# A minibinder against a putative adenylate kinase from Thermofilaceae

Target sequence: MAVLITGTPGVGKTSVAQSLASTLGKKYVDVAKLAAENNLVKGFDPELQAYIVDTSSVRALLEEILTCNEVVDTHIVECVPKRKVTHVIVLRLNPLELKKRLEARGYPNRKIAANVEAEVLDSVLIDAVKWFGERKVFEVDTTGKSVGEIVNIVRLVLEGKGRNFKPGNVNWLENFYYLLGKT

Starting binder sequence: MKEYTKEQARTEIAKAVKKKYGFSIYKDGDGYSLSFSYKYADTDDPDFKALLKLKAERVIKLYKKLNQ

Predicted complex (target, then binder):
Amino acid sequence: MAVLITGTPGVGKTSVAQSLASTLGKKYVDVAKLAAENNLVKGFDPELQAYIVDTSSVRALLEEILTCNEVVDTHIVECVPKRKVTHVIVLRLNPLELKKRLEARGYPNRKIAANVEAEVLDSVLIDAVKWFGERKVFEVDTTGKSVGEIVNIVRLVLEGKGRNFKPGNVNWLENFYYLLGKT
Amino acid sequence: MKEYTKEQARTEIAKAVKKKYGFSIYKDGDGYSLSFSYKYADTDDPDFKALLKLKAERVIKLYKKLNQ
């Protein structure tokens, strides 16, 4: 069955997804690249410096090509067919570390603030649970962990040992509310 | 980074949760409550509702703490 690695942009989805795919002998699927290669990008948001994809068309394409042997990488969870995925791994990151990573990429301040705020407010987690249901979704705090450590955690989750990673185990708001309102 | 006053923090929290998730904070007796926007109000999924209630409780707890 396919595994989705998701999280706020900048959290480290790609490194984790690629390493997990290699470790499991599964195919890595970069949804953003796939959308671009199939002309499914519909526009650009100049305030967020982000491309807008046709989510329903991307989902239809993934319905056709996923064969249950993939690690899928996207922050846009509705692009992924619900029934093709057994596990949804939402990677979480300390919002200050996320901010530093996004700054190092040279993103405009508005894009950095939007993504940091999304992480403080659990945006991708909430979207994932709404789309896939709680049973498929696991929340992994990556703060201070190497890619190898994160992959080992994900492997335990895939083996049915994910009780400590159920949705809701990460709470950024109490300590990082001061990062809100910077957009 | 400038520090918020407690009032500014409450205002920014209220704005952010309303903008992002459609939660509005209102005074309810001696405390606070949240109302949900149309985005999430009519979901039938009990697990998703439980997650939203947990998030709402965390917002209210923080809002009360900042009101002290």

The site comprised a helical stretch of the kinase around Leu121 to Glu134 and a C-terminal segment around Pro167 to Lys182. The 68-residue minibinder met it mainly through two helices and an N-terminal loop. Below, residues numbered up to 68 are the binder's, and all higher numbers are the target's.

All structures and binding outcomes here were computed, and none was measured. Each variant was compared with the parent sequence, the best design up to that point.

## The edges of the site and the second helix

Mutating aspartate 47 to glutamate left predicted affinity about the same, and the parent sequence stayed. The longer side chain, on the second helix, reached a salt bridge with Arg135 but still lay against the like-charged Glu134, which may have limited any benefit.

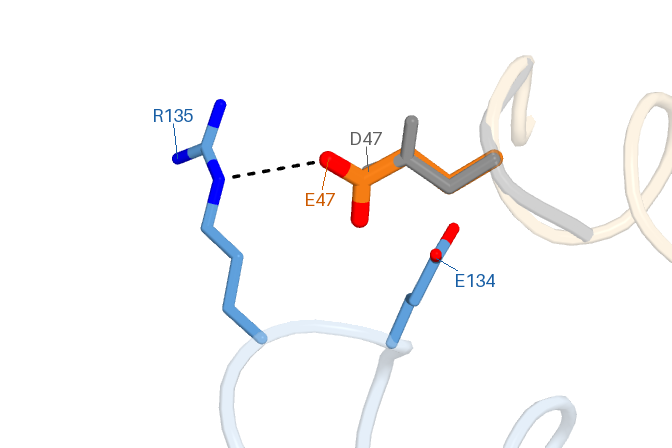
Aspartate 47 to glutamate near the target's Glu134 and Arg135, with the old side chain gray, the new one orange and target residues blue. These views use one predicted model apiece and draw its polar contacts as dashes; the text counts only contacts that most of the models share.

Methionine 1 to glycine came out ahead in the prediction and was kept. Met1 had rested on Tyr178, whereas glycine made no lasting contact, so the contacts did not explain the gain.

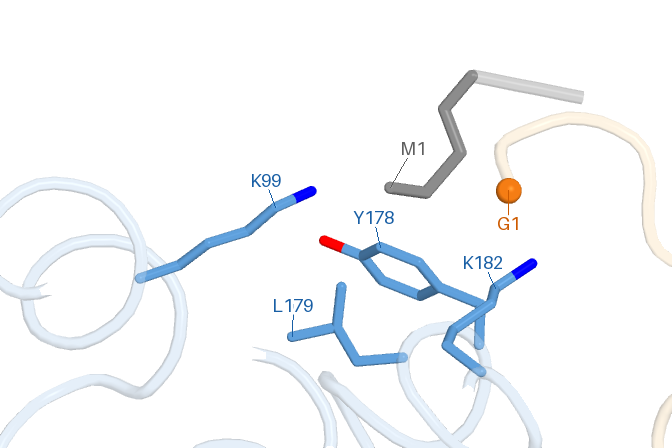
Methionine 1 to glycine, with the target's Tyr178, Leu179 and Lys182.

Leucine 51 to methionine was predicted to diminish binding and was dropped. Methionine retained the hydrophobic contacts with Ile126 and Val129 and added Leu125, but nearby Leu54 lost Gly168.

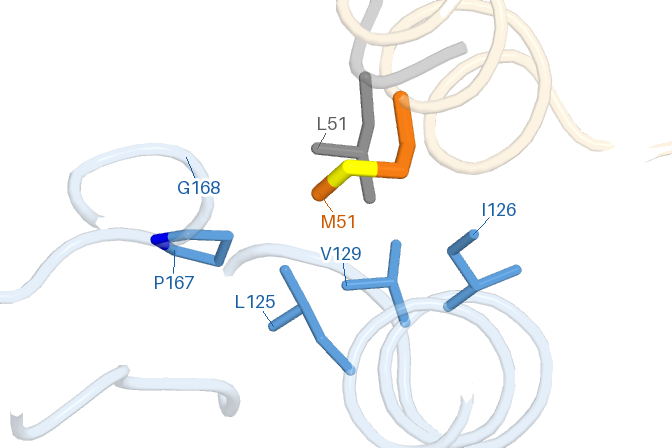
Leucine 51 to methionine beside the target's Leu125, Ile126 and Val129.

## Contacts along both helices

With glutamate 12 mutated to valine, predicted affinity was higher, and this variant became the parent sequence. On the first helix, Glu12 had only grazed Leu180 and Gly181. Valine settled against Leu180, plausibly a better partner for a nonpolar side chain, and Tyr4 gained a hydrogen bond to Lys182.

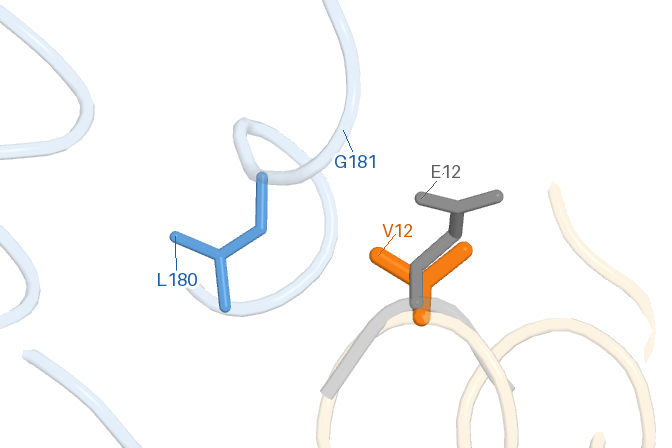
Glutamate 12 to valine, with the target's Leu180 and Gly181.

Phenylalanine 48 to glutamate came out far behind in the prediction and was rejected. The ring had covered Ile126, Val129 and Lys130, and the variant could not be placed reliably on the target. A carboxylate was probably a poor substitute on this largely nonpolar surface.

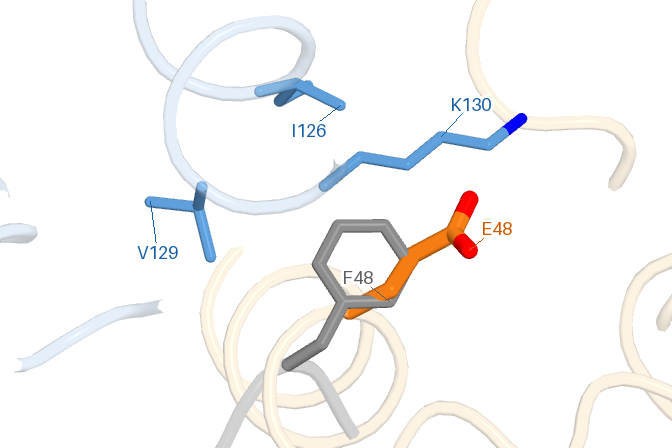
Phenylalanine 48 to glutamate, with the target's Ile126, Val129 and Lys130.

Leucine 66 to valine lowered predicted affinity, so leucine stayed. Both touched Tyr177 from the end of the second helix. Valine's shorter reach or weaker preference for helices may have been the cost.

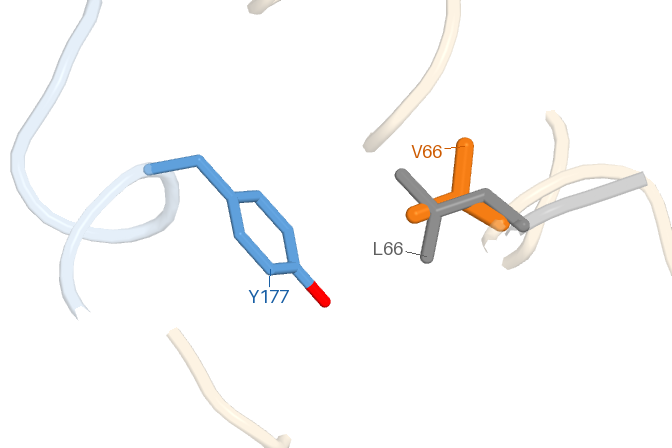
Leucine 66 to valine next to the target's Tyr177.

## The loops and the target's helical face

Lysine 2 to proline, together with threonine 43 to glutamate, was predicted to boost binding, and both were carried forward. Neither original loop residue had held a contact. Pro2 made none in this variant and Glu43 only brushed Lys130, leaving the gain unexplained and the credit unassigned.

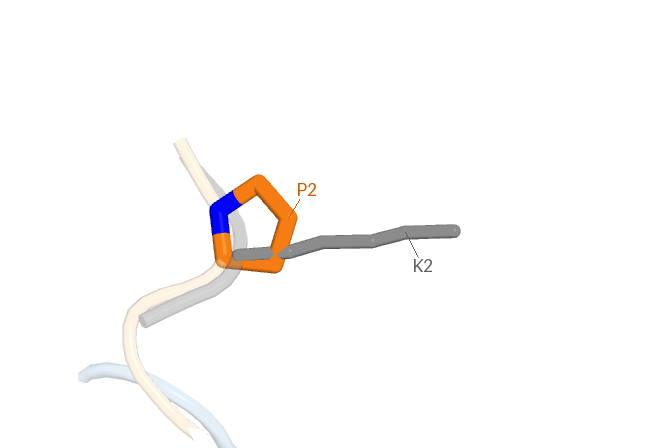
Lysine 2 to proline, with no target residue close enough to be drawn.

A variant combining valine 17 to alanine, tyrosine 21 to glutamine, phenylalanine 48 to leucine and leucine 54 to lysine had much lower predicted affinity and was discarded. Ala17 lost a faint contact with Leu121, while Gln21 preserved tyrosine's contacts, including the hydrogen bond to the Leu121 backbone. Leu48 held only Lys130, and Lys54 traded Gly168 for a salt bridge with Glu134. The binder shifted, Tyr4 lost both hydrogen bonds, and Lys55 approached the like-charged Arg92. No single mutation could be blamed.

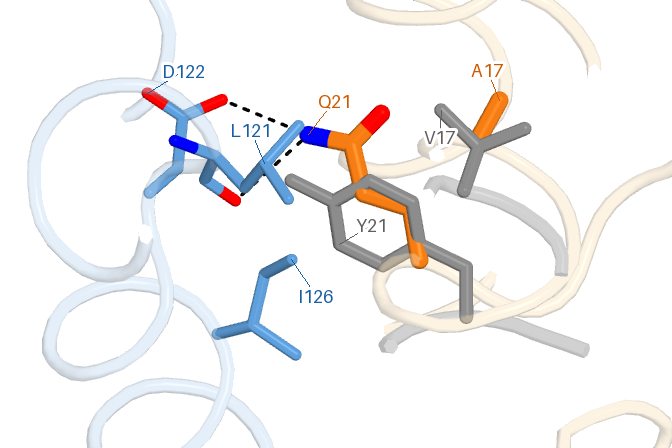
Tyrosine 21 to glutamine and valine 17 to alanine, with the target's Leu121, Asp122 and Ile126.

Leucine 51 to methionine, tried on the current parent sequence, came out behind in the prediction and was not kept. Methionine again reached Leu125, but it gave up Pro167, and Lys55 lost Ile126.

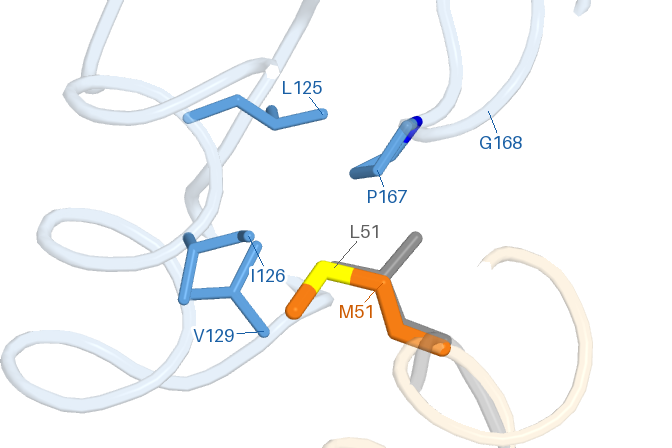
Leucine 51 to methionine, with the target's Leu125, Ile126, Val129 and Pro167.

Serine 24 to threonine, proline 46 to glutamate, leucine 51 to methionine and lysine 55 to methionine together raised predicted affinity, and all were adopted. Positions 24 and 46 stayed clear of the target. Met51 now reached Leu125 while retaining Ile126, Val129 and Pro167. Met55 lay against Leu121 and Asp122, and Arg58 took over the salt bridge that Lys55 had made with Asp122. Asp47 gained a hydrogen bond to the Glu134 backbone, although Tyr21, Phe48 and Leu54 each lost a packing contact. Since Met51 alone had twice fallen behind, its value seemed to depend on the accompanying mutations, or else they outweighed its cost.

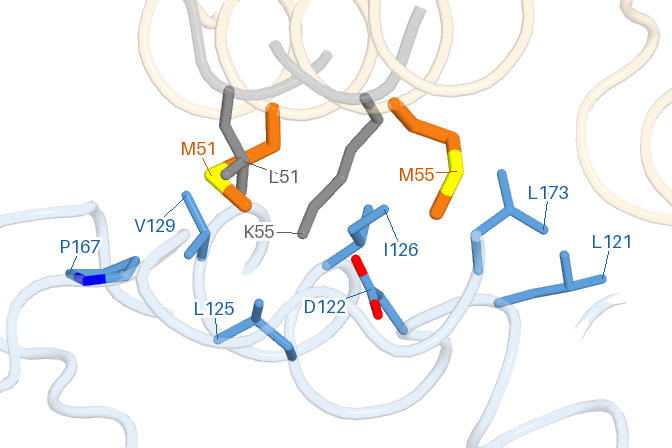
Leucine 51 and lysine 55 to methionine, with target residues including Leu121, Asp122, Leu125 and Pro167.

## The length of the second helix

The combination of glutamate 3 to aspartate, aspartate 47 to asparagine, methionine 55 to leucine and leucine 62 to arginine was predicted to diminish binding sharply and was set aside. Asp3 lost the salt bridge with Lys182, Asn47 moved from Glu134 to Val129 and Gly133, and Leu55 exchanged Leu121 and Asp122 for Ile126. Arg62 paired with Glu174 and hydrogen-bonded to Tyr177 but left Leu173, while Leu66 lost Tyr177. The new polar contacts apparently did not repay these losses.

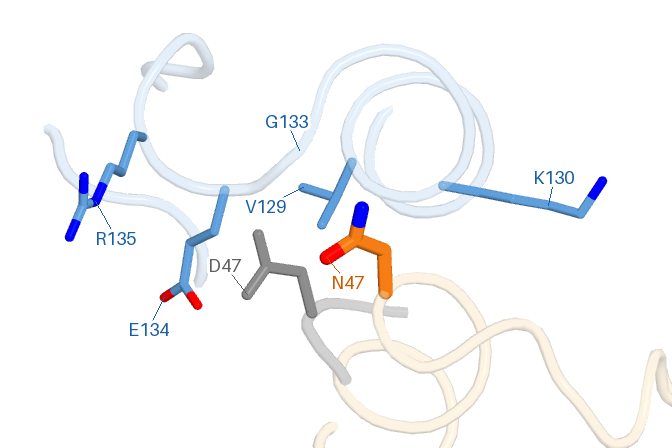
Aspartate 47 to asparagine, with the target's Val129, Gly133 and Glu134.

Methionine 51 to tryptophan with leucine 62 to tyrosine fell far behind in the prediction, and neither was retained. Trp51 kept methionine's partners and added Glu134 and a hydrogen bond to the Pro167 backbone. Tyr62 stayed on Tyr177 but swapped Leu173 for Glu174. Both Tyr4 and Asp47 lost their hydrogen bonds.

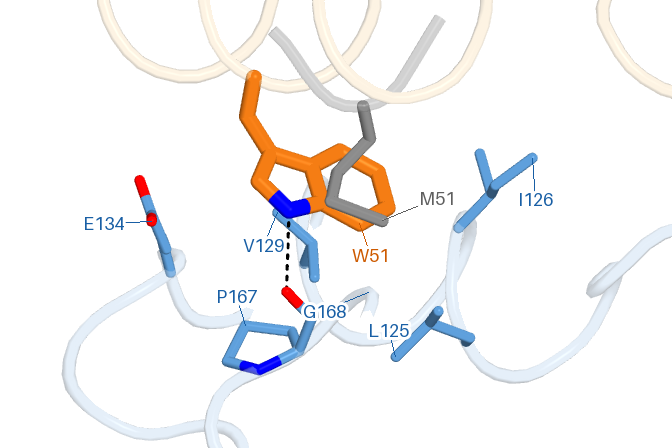
Methionine 51 to tryptophan, with the target's Leu125, Val129, Glu134 and Pro167.

Methionine 51 to tryptophan alone also gave much lower predicted affinity and was rejected. The ring again extended to Glu134, Asp47 again lost its backbone hydrogen bond, and Tyr21 replaced Lys20 at Ser123. Tryptophan was thus sufficient for a large predicted loss, perhaps because its rigid bulk unsettled neighboring contacts.

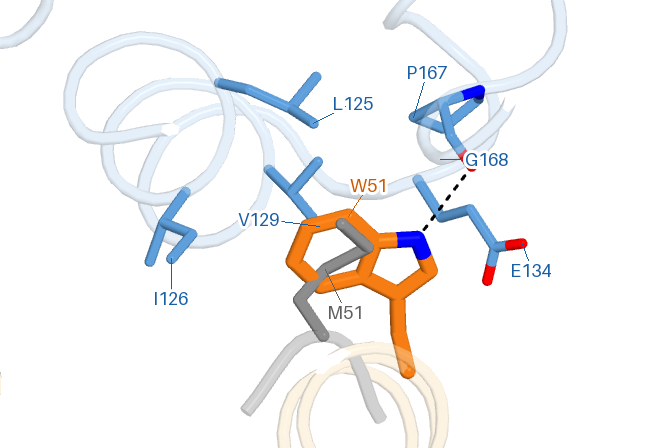
Methionine 51 to tryptophan as a single mutation, with the target's Ile126, Val129, Glu134 and Pro167.

Glutamate 3 to histidine, aspartate 45 to asparagine, phenylalanine 48 to leucine and lysine 65 to glutamate jointly came out behind in the prediction, leaving the parent sequence in place. Asn45 gained a hydrogen bond to the Lys130 backbone. However, His3 lost the Lys182 salt bridge, Leu48 lost Ile126, and Glu65 put a negative charge beside Glu174. Any of these could have contributed.

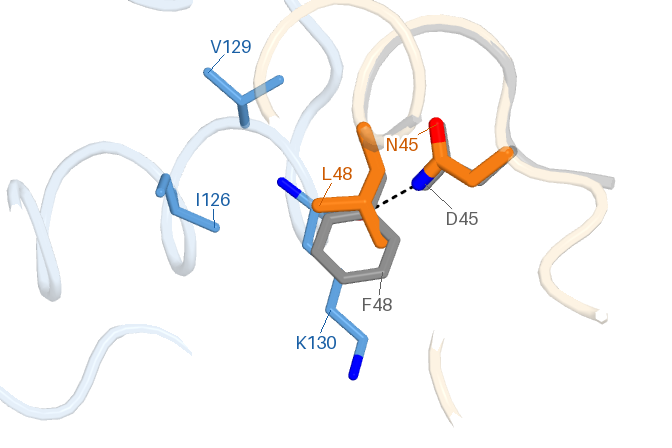
Phenylalanine 48 to leucine and aspartate 45 to asparagine, with the target's Ile126, Val129 and Lys130.

Lysine 64 to asparagine was predicted to boost binding and entered the parent sequence. Neither residue held a contact with the target, so the interface offered no direct explanation.

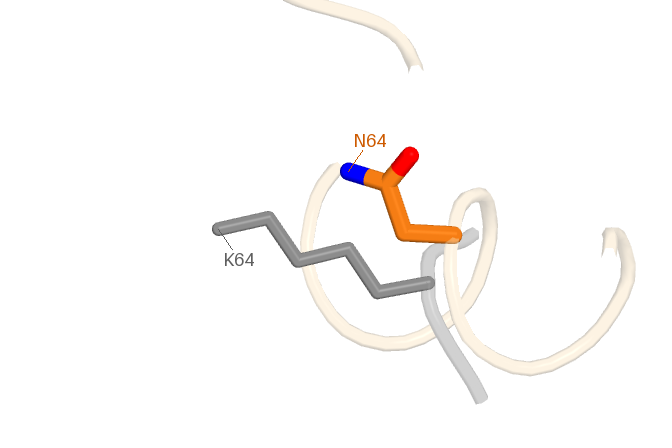
Lysine 64 to asparagine, with no target residue near enough to be shown.

Predicted affinity was lower for aspartate 47 to asparagine, phenylalanine 48 to tyrosine, methionine 55 to leucine and leucine 66 to methionine together, and the set was dropped. Asn47 moved from Gly133 and Glu134 to Lys130, Tyr48 lost Ile126, and Leu55 left Leu121 and Asp122, merely skimming Ile126. Met66 stayed on Tyr177. Met51 also lost Leu125 and Val129, suggesting poorer coverage of the hydrophobic face.

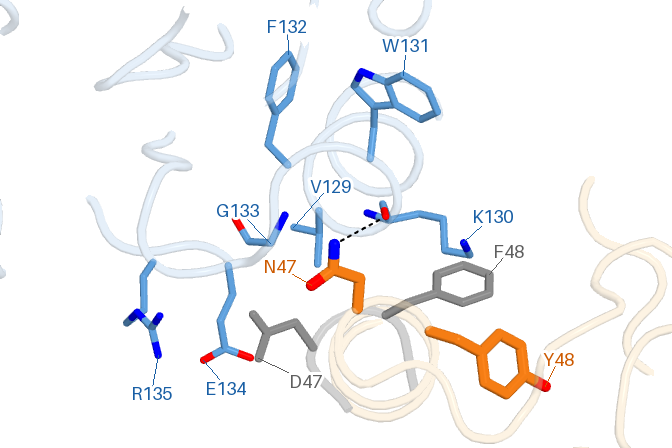
Aspartate 47 to asparagine and phenylalanine 48 to tyrosine, with the target's Val129 through Arg135.

## The N-terminal loop

Tyrosine 4 to phenylalanine came out behind in the prediction, so tyrosine was retained. The ring still lay on Tyr178, but the hydrogen bonds to Lys182 and the Leu180 backbone disappeared. The missing hydroxyl was the likely cause.

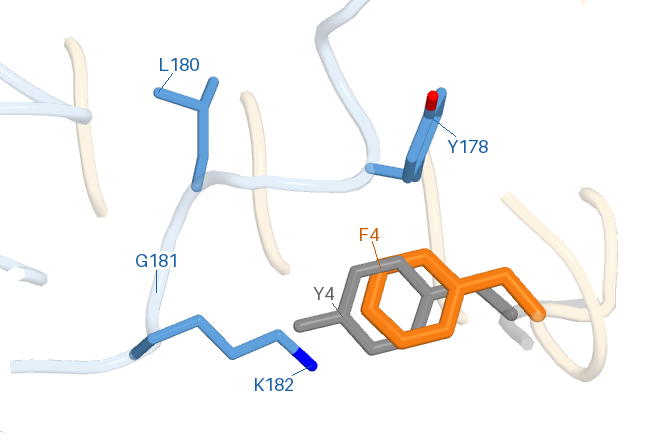
Tyrosine 4 to phenylalanine, with the target's Tyr178, Leu180 and Lys182.

## The complex and the target's preferences

The best design was the variant that introduced Asn64. It came out far ahead of the start in the prediction, with a confidently modelled interface, and also carried Gly1, Pro2, Val12, Thr24, Glu43, Glu46, Met51 and Met55.

Final binder sequence: GPEYTKEQARTVIAKAVKKKYGFTIYKDGDGYSLSFSYKYADEDDEDFKAMLKLMAERVIKLYNKLNQ

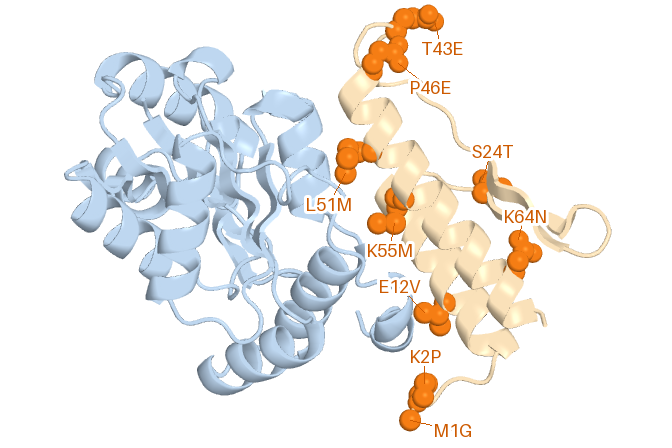
The final complex, with the target pale blue, the binder pale orange and side chains that differ from the start as orange spheres.

The predictions favored nonpolar coverage of two patches. On the target's helical face, Phe48 and Leu52 met Ile126, and Met55 lay on Leu121. Met51 spanned Leu125, Ile126, Val129 and Pro167, though methionine was favored there only alongside other mutations. On the C-terminal segment, Val12 and Ala16 met Leu180, Val59 and Leu62 covered Leu173, and Ala9, Ile13, Leu62 and Leu66 surrounded Tyr177.

Around these patches, the predictions favored tyrosine at position 4, with its ring on Tyr178 and its hydroxyl available for hydrogen bonding. The final model also had hydrogen bonds from Lys20 to Ser123 and from Tyr21 and Asp47 to the target's backbone, with salt bridges from Arg58 to Asp122 and Lys65 to Glu174. Most of these were not tested individually.

The clearest things to avoid, by these predictions, were an acidic side chain at 48, tryptophan's bulk at 51, valine at 66 and loss of the hydroxyl at 4. Added contacts alone were a poor guide, since several variants gained them while losing established ones and fell behind.